A leucine on one of the target's helices sits in the middle of this site, its hydrophobic side chain surrounded by a valine, a proline and a scatter of charged residues. The target is a putative DNA-binding protein from bacteria, possibly just one domain of it, and the binder is a helical minibinder of 71 residues.

Target sequence: MPPSTVAALAQLGADLAVARLRRKESLKTWAKRMGISVPTLLRLEAGEPSVSLGVLATALWLIGRDQALATLATPKEDRGALELDVRQAEDLGRARVRATTRAKMKKAAMRQTQPEGEAGP

Starting binder: SEEERRAMAEALMRAANRGKELGIFKEDDMKLVKVVVDSFLRTGNLKNFIRQSRDVFKDALEEYEEELEAA

The predicted pose of the binder on its target:
């Protein structure tokens, strides 16, 4: 899996754990409310990719956010998706701007190719 | 490092085994600890390891204390 996807799943799992803890719910009680085992809940809150989509959807339903799943991949580019696409582009643009700025500063400071051996640990 | 991950995982397993010897941890709690350890060895996610370890131990201790009060 891409590193950004791994990080996103880990963040989502951690945020789901926070949502449970803010409600003062134990692992056991929350797992029962979701209809899953506690081991499965631990894997979900760790952001493990092997957790089923249904488990994720149930967790979001339990905290009142299941509607968000229905909108994650709407074809909004033609009409009403422009603001979401702009926000996603802004987030990616900030990351790319930071990478581009770093590359430009390296290029400006050095007029030579970074050798492969120099890039070693 | 992987060496550090193994050392931390082994330390958690030792604490869990001690909790089982003391009657605080049940077989289900030991199963949960193994899930936490396995996730950490695979991912190296230290924040998750700390949170889940605390969560599992806290829940087990609270249940144990409730059992003592009920007795």
């Amino acid at each position: 899996m891409p590193p950004s996807t791994v990080a996103a799943l880990a963040q989502l799992g951690a945020d789901l754990a926070v949502a449970r803890l803010r409600r003062k719910e134990s692992l056991k009680t929350w797992a029962k409310r979701m209809g899953i085992s506690v081991p499965t809940l631990l894997r979900l809150e760790a952001g493990e990719p092997s957790v089923s989509l249904g488990v994720l959807a149930t967790a979001l339903w339990l905290i009142g956010r299941d509607q968000a799943l229905a909108t994650l991949a709407t074809p909004k580019e033609d009409r009403g998706a422009l603001e979401l696409d702009v926000r996603q582009a802004e987030d990616l643009g900030r990351a790319r701007v930071r990478a581009t700025t770093r590359a430009k500063m390296k290029k400006a400071a050095m007029r030579q190719t970074q050798p492969e051996g120099e890039a070693g640990p | 490092s992987e060496e550090e991950r193994r050392a931390m995982a082994e330390a958690l397993m030792r604490a869990a085994n001690r909790g089982k010897e003391l009657g605080i941890f049940k077989e289900d709690d030991m199963k949960l600890v193994k899930v936490v350890v396995d996730s950490f060895l695979r991912t190296g996610n230290l924040k998750n390891f700390i949170r889940q370890s605390r969560d599992v131990f806290k829940d087990a201790l609270e249940e144990y204390e409730e059992e003592l009060e009920a007795a």

Every structure and every effect on binding here is predicted by computer, and none is measured.

The central leucine is the target's L42. The binder's second helix meets it with L32, V35 and V36, and its third helix with Q52 and V56. Farther out, the binder forms salt bridges to the target's R20, K28 and E48. Each round makes substitutions in the working design, the best so far, and is judged against it.

Round 1 builds V35->F and V36->A into the starting binder, and the variant is predicted to be a far weaker binder. Both valines rest on the target's L42, and V35 also touches its R43. The variant has no reliable docked arrangement. A bulky ring might crowd the interface and alanine might leave a gap, but their effects cannot be separated.

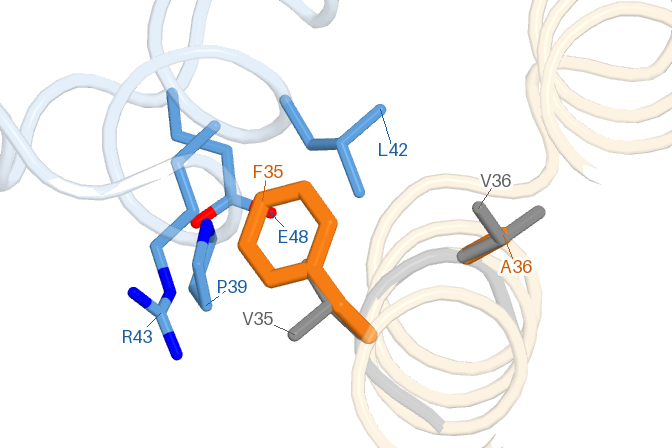
V35->F and V36->A overlaid on the earlier pose near the target's P39, L42, R43 and E48, with old side chains in gray, new ones in orange and target residues in blue. The close-ups each come from a single predicted structure, whose polar contacts are dashed; only those that persist from model to model count as bonds in the text.

In round 2, E63->D seems favorable to predicted binding. Both acids form a salt bridge with the target's K28, so the contacts do not explain the gain, though a shorter side chain may pay less to hold still. D63 joins the working design.

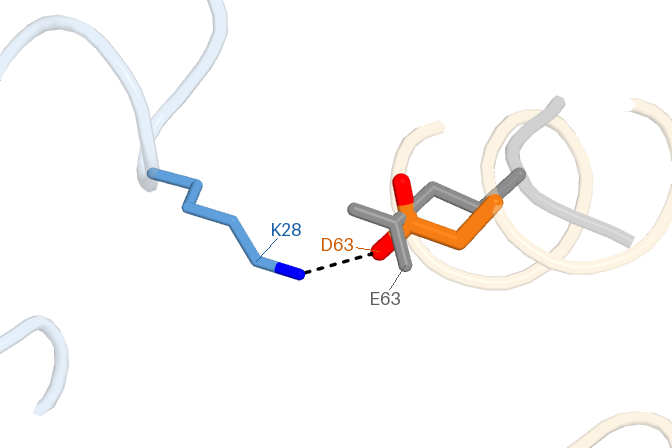
E63->D beside the target's K28.

L32->T, in round 3, makes predicted binding much weaker. Threonine touches the same target residues as leucine, V38, P39 and L42, and the binder's V35 even adds contacts with P39 and R43. The cause is unclear, although threonine branches right next to the backbone, which tends to suit helices poorly.

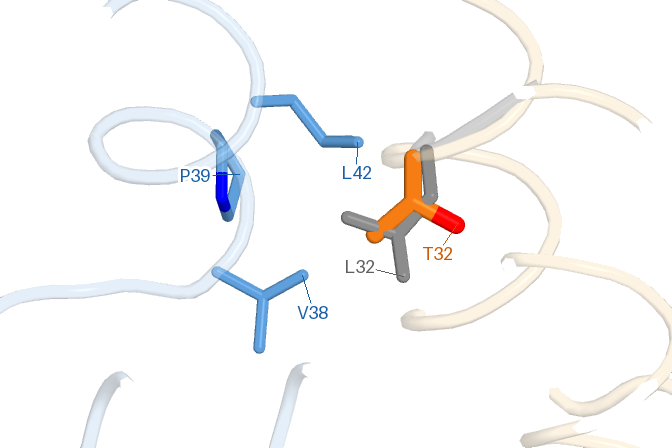
L32->T with the target's V38, P39 and L42.

Round 4 tries R42->Y, and computed affinity declines. The binder's arginine pairs with the target's E48, whereas uncharged tyrosine finds no lasting partner. The lost salt bridge is the likely cost.

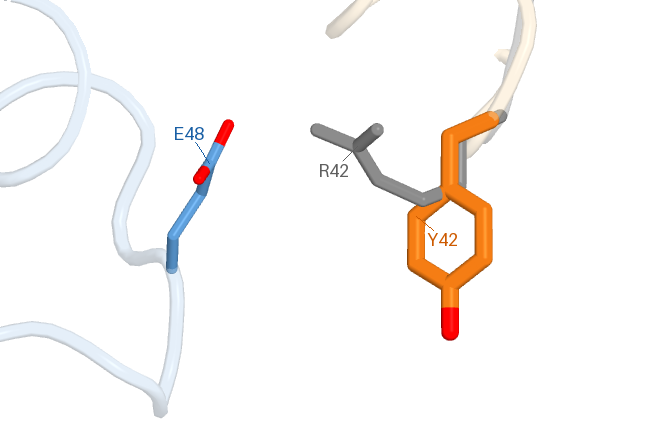
R42->Y near the target's E48.

Round 5 combines V35->D with V36->I, giving what is predicted to be a much weaker binder. Both valines lie against the target's L42, and without them the model cannot place the binder with confidence. Burying an aspartate against a leucine would be costly, but isoleucine's extra bulk could also contribute.

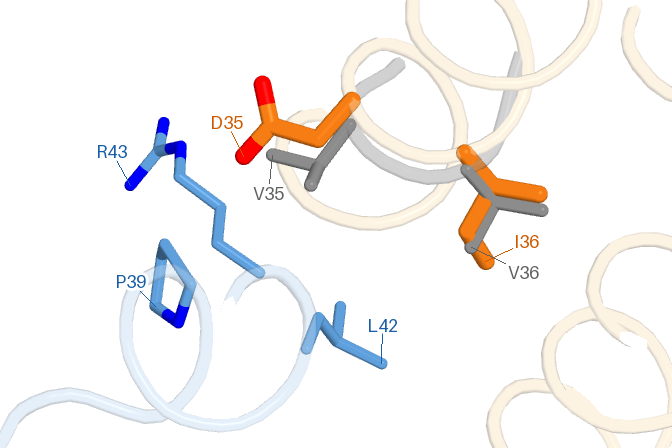
V35->D and V36->I overlaid on the earlier pose, with the target's P39, L42 and R43.

In round 6, D55->L appears strongly unfavorable to modelled binding. The aspartate forms a salt bridge with the target's R20 and leans on L27, while sitting near the like charge of E45. The leucine variant yields no dependable complex. Removing that repulsion seems a poor trade for leaving R20 without a polar partner.

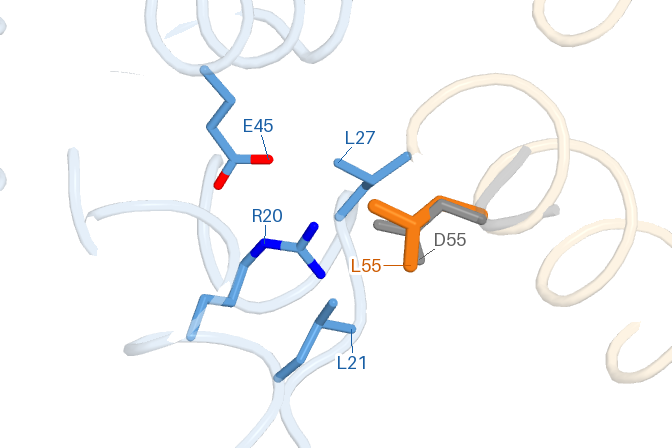
D55->L overlaid on the earlier pose, among the target's R20, L21, L27 and E45.

Q52->N, in round 7, makes predicted binding far weaker. Like glutamine, asparagine touches the target's L42 and hydrogen-bonds to its backbone. Elsewhere, the binder's V35 gains contacts with the target's P39 and R43, its S39 meets E48, and its D59 leaves S26. Perhaps the shorter amide can keep its bond only by shifting the whole binder.

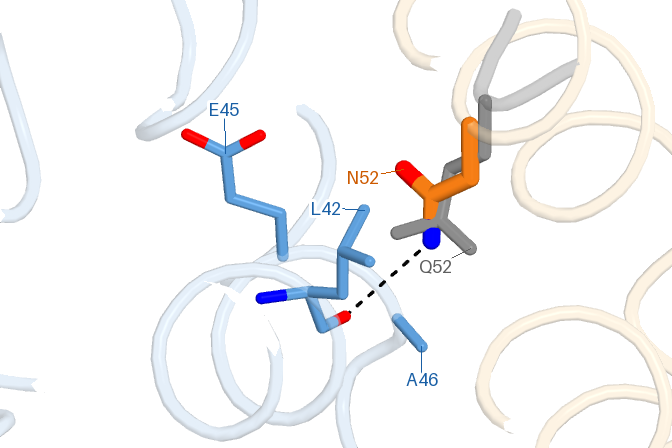
Q52->N with the target's L42, E45 and A46.

Round 8 tries K31->E, and affinity improves in silico. The lysine has no consistent contact with the target, and the glutamate only grazes its P39, too little to explain the result. An acid may simply suit a site bearing R20, K28 and R43. E31 is carried forward.

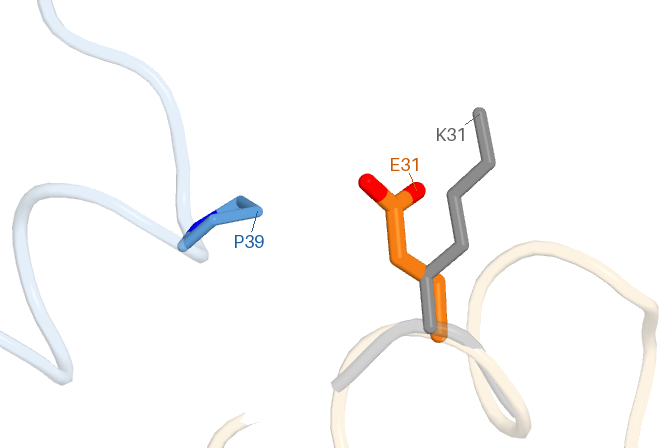
K31->E near the target's P39.

Round 9 builds R42->N into the working design, and the variant is the weaker binder by prediction. The salt bridge to the target's E48 disappears, and the binder's R51 loses touch with the target's A14. A large aromatic and a small amide have now both fallen short here, which points to the value of arginine's charge and reach.

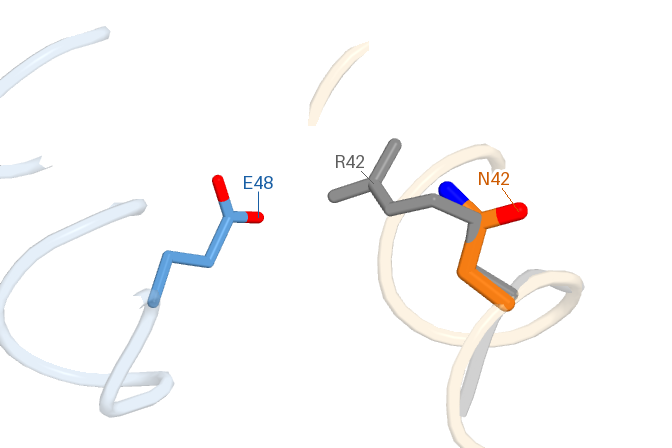
R42->N near the target's E48.

In round 10, L32->N together with S39->I seems to favor predicted binding. N32 stays against the target's V38 and L42 but gives up P39, which the binder's V35 picks up. Where serine only brushes the target's A46 and E48, isoleucine settles against R43 and A46. A methyl group and the hydrocarbon stem of an arginine make a plausible seat for it, but neither substitution is tested alone, so the credit belongs to the pair. Both enter the working design.

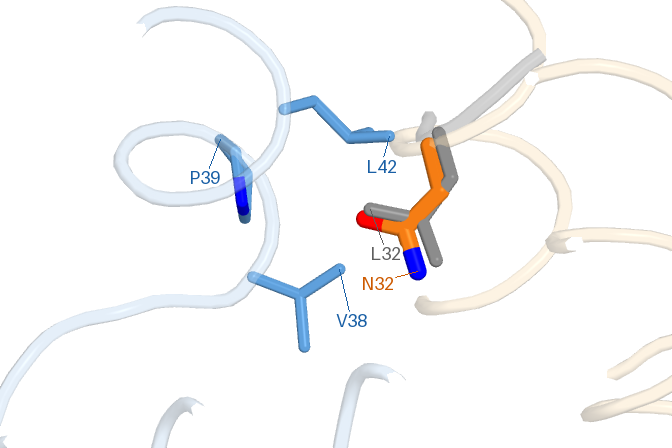
L32->N, one of this round's two substitutions, with the target's V38, P39 and L42.

D38->N, in round 11, makes predicted binding essentially no different. Neither side chain keeps up a contact with the target, so this charge appears dispensable. The binder's V35 loses its contact with the target's R43 at no evident cost. The working design keeps D38.

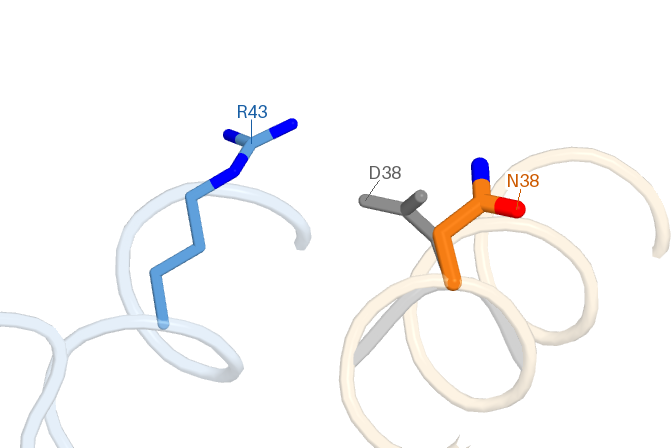
D38->N near the target's R43.

Round 12 tries D55->S, and computed affinity is on par with the working design. Serine replaces the salt bridge to the target's R20 with a hydrogen bond, still touches L27, and brings no negative charge near E45. A polar partner for R20 may therefore be enough. D55 stays.

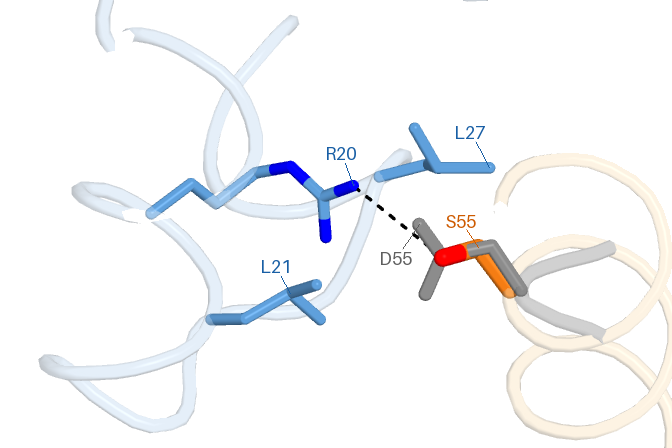
D55->S with the target's R20, L21 and L27.

Round 13 introduces D59->Q, and the variant is predicted to be neither stronger nor weaker. Both side chains hydrogen-bond to the backbone of the target's L27 and K28, while the packing moves from S26 and L27 to K28. Backbone bonds need no formal charge, which probably explains the tolerance. D59 is retained.

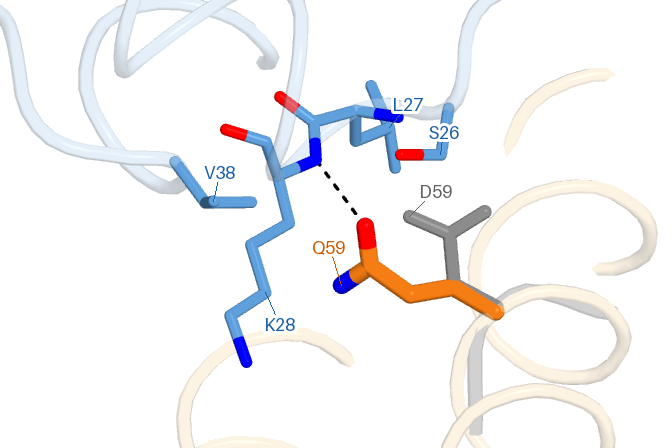
D59->Q with the target's S26, L27, K28 and V38.

In round 14, D55->I appears unfavorable to predicted binding. Isoleucine keeps the contact with the target's L27 but offers R20 nothing. The binder's V56 also comes away from the target's L42, and its D59 loses the bond to the K28 backbone. As with leucine earlier, a purely hydrophobic side chain seems out of place beside R20.

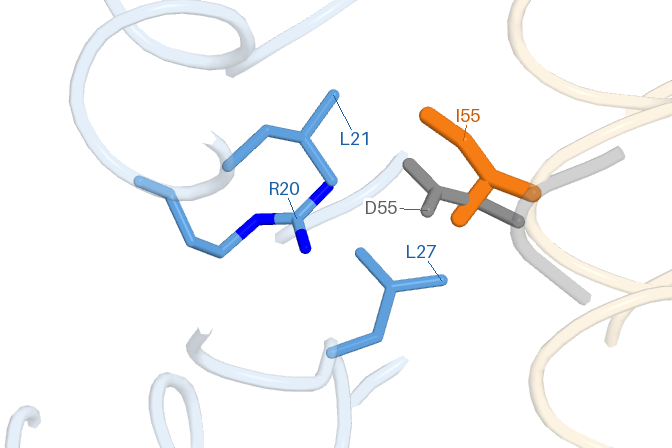
D55->I with the target's R20, L21 and L27.

D55->E with D59->E, in round 15, leaves modelled binding about the same. E55 preserves the salt bridge to the target's R20, the contact with L27 and the closeness to E45. E59 still lies on the target's S26 and L27 and bonds to the L27 backbone, though no longer to that of K28. The binder's I39 also reaches the target's E48. There seems to be room for longer acids, but the aspartates remain.

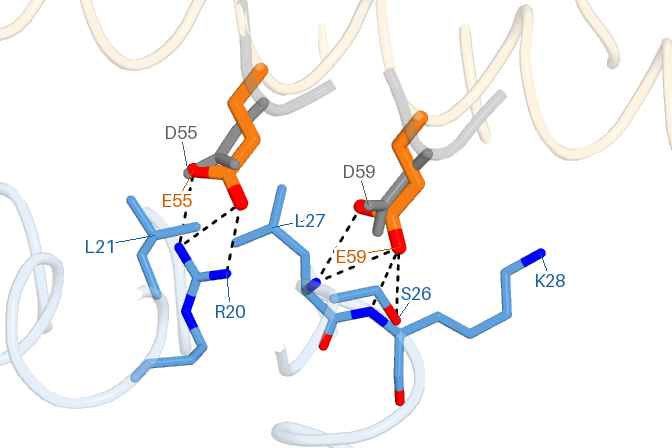
D55->E and D59->E with the target's R20, L21, S26, L27 and K28.

Round 16 pairs E31->F with N32->Q, and computed affinity declines sharply. Beforehand, E31 skims the target's P39 and N32 rests on its V38 and L42. Afterward, no trustworthy binding mode emerges. Added bulk or the loss of the acid could be responsible, and neither substitution can be singled out.

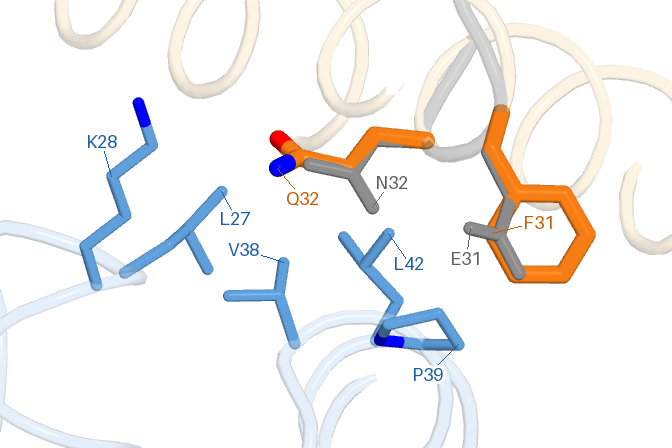
E31->F and N32->Q overlaid on the earlier pose, with the target's L27, K28, V38, P39 and L42.

Round 17 builds in Q52->K, and the variant is predicted to bind far more weakly. Lysine still touches the target's L42 and gains packing and a salt bridge with E45, but it loses the hydrogen bond to the L42 backbone and brings a positive charge near R20. The binder's R51 also loses its hold on the target's A14, A17 and E45 backbone. Taken with the asparagine result, this suggests the position needs an amide of just the right length.

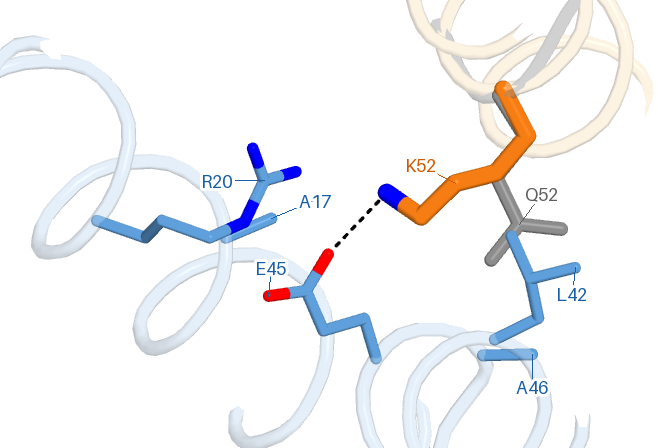
Q52->K with the target's A17, R20, L42, E45 and A46.

The best design overall is the one from round 10, carrying K31->E, L32->N, S39->I and E63->D. It is predicted to bind far better than the starting binder, and its interface is modelled with confidence.

Final binder: SEEERRAMAEALMRAANRGKELGIFKEDDMENVKVVVDIFLRTGNLKNFIRQSRDVFKDALEDYEEELEAA

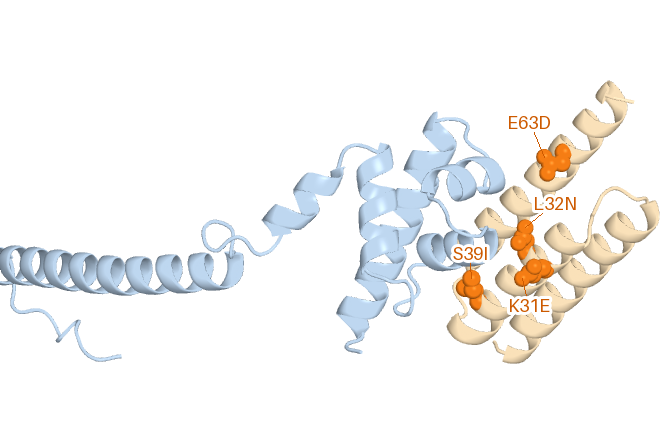
The final complex, with the target in pale blue, the binder in pale orange and the side chains that differ from the start as orange spheres.

For this target, the predictions favor a close fit around its L42, supplied by the binder's V35, V36, V56 and Q52. Glutamine at 52 is preferred to both a shorter amide and a lysine. The valines at 35 and 36 are best kept, though they were only changed together. N32 and I39 are favored as a pair, covering the target's V38, L42, R43 and A46, while the binder's N48 meets A46 and its R51 lies along A14, A17 and L21.

Around that center, the predictions favor polar partners: arginine at binder position 42 for the target's E48, aspartate at 63 for K28, and an acid or serine at 55 for R20. Position 59 accepts an acid or amide that can bond to the target's backbone near L27, and glutamate is preferred to lysine at 31. They argue against hydrophobic residues at 55, threonine at 32, and the bulkier combination of F31 with Q32.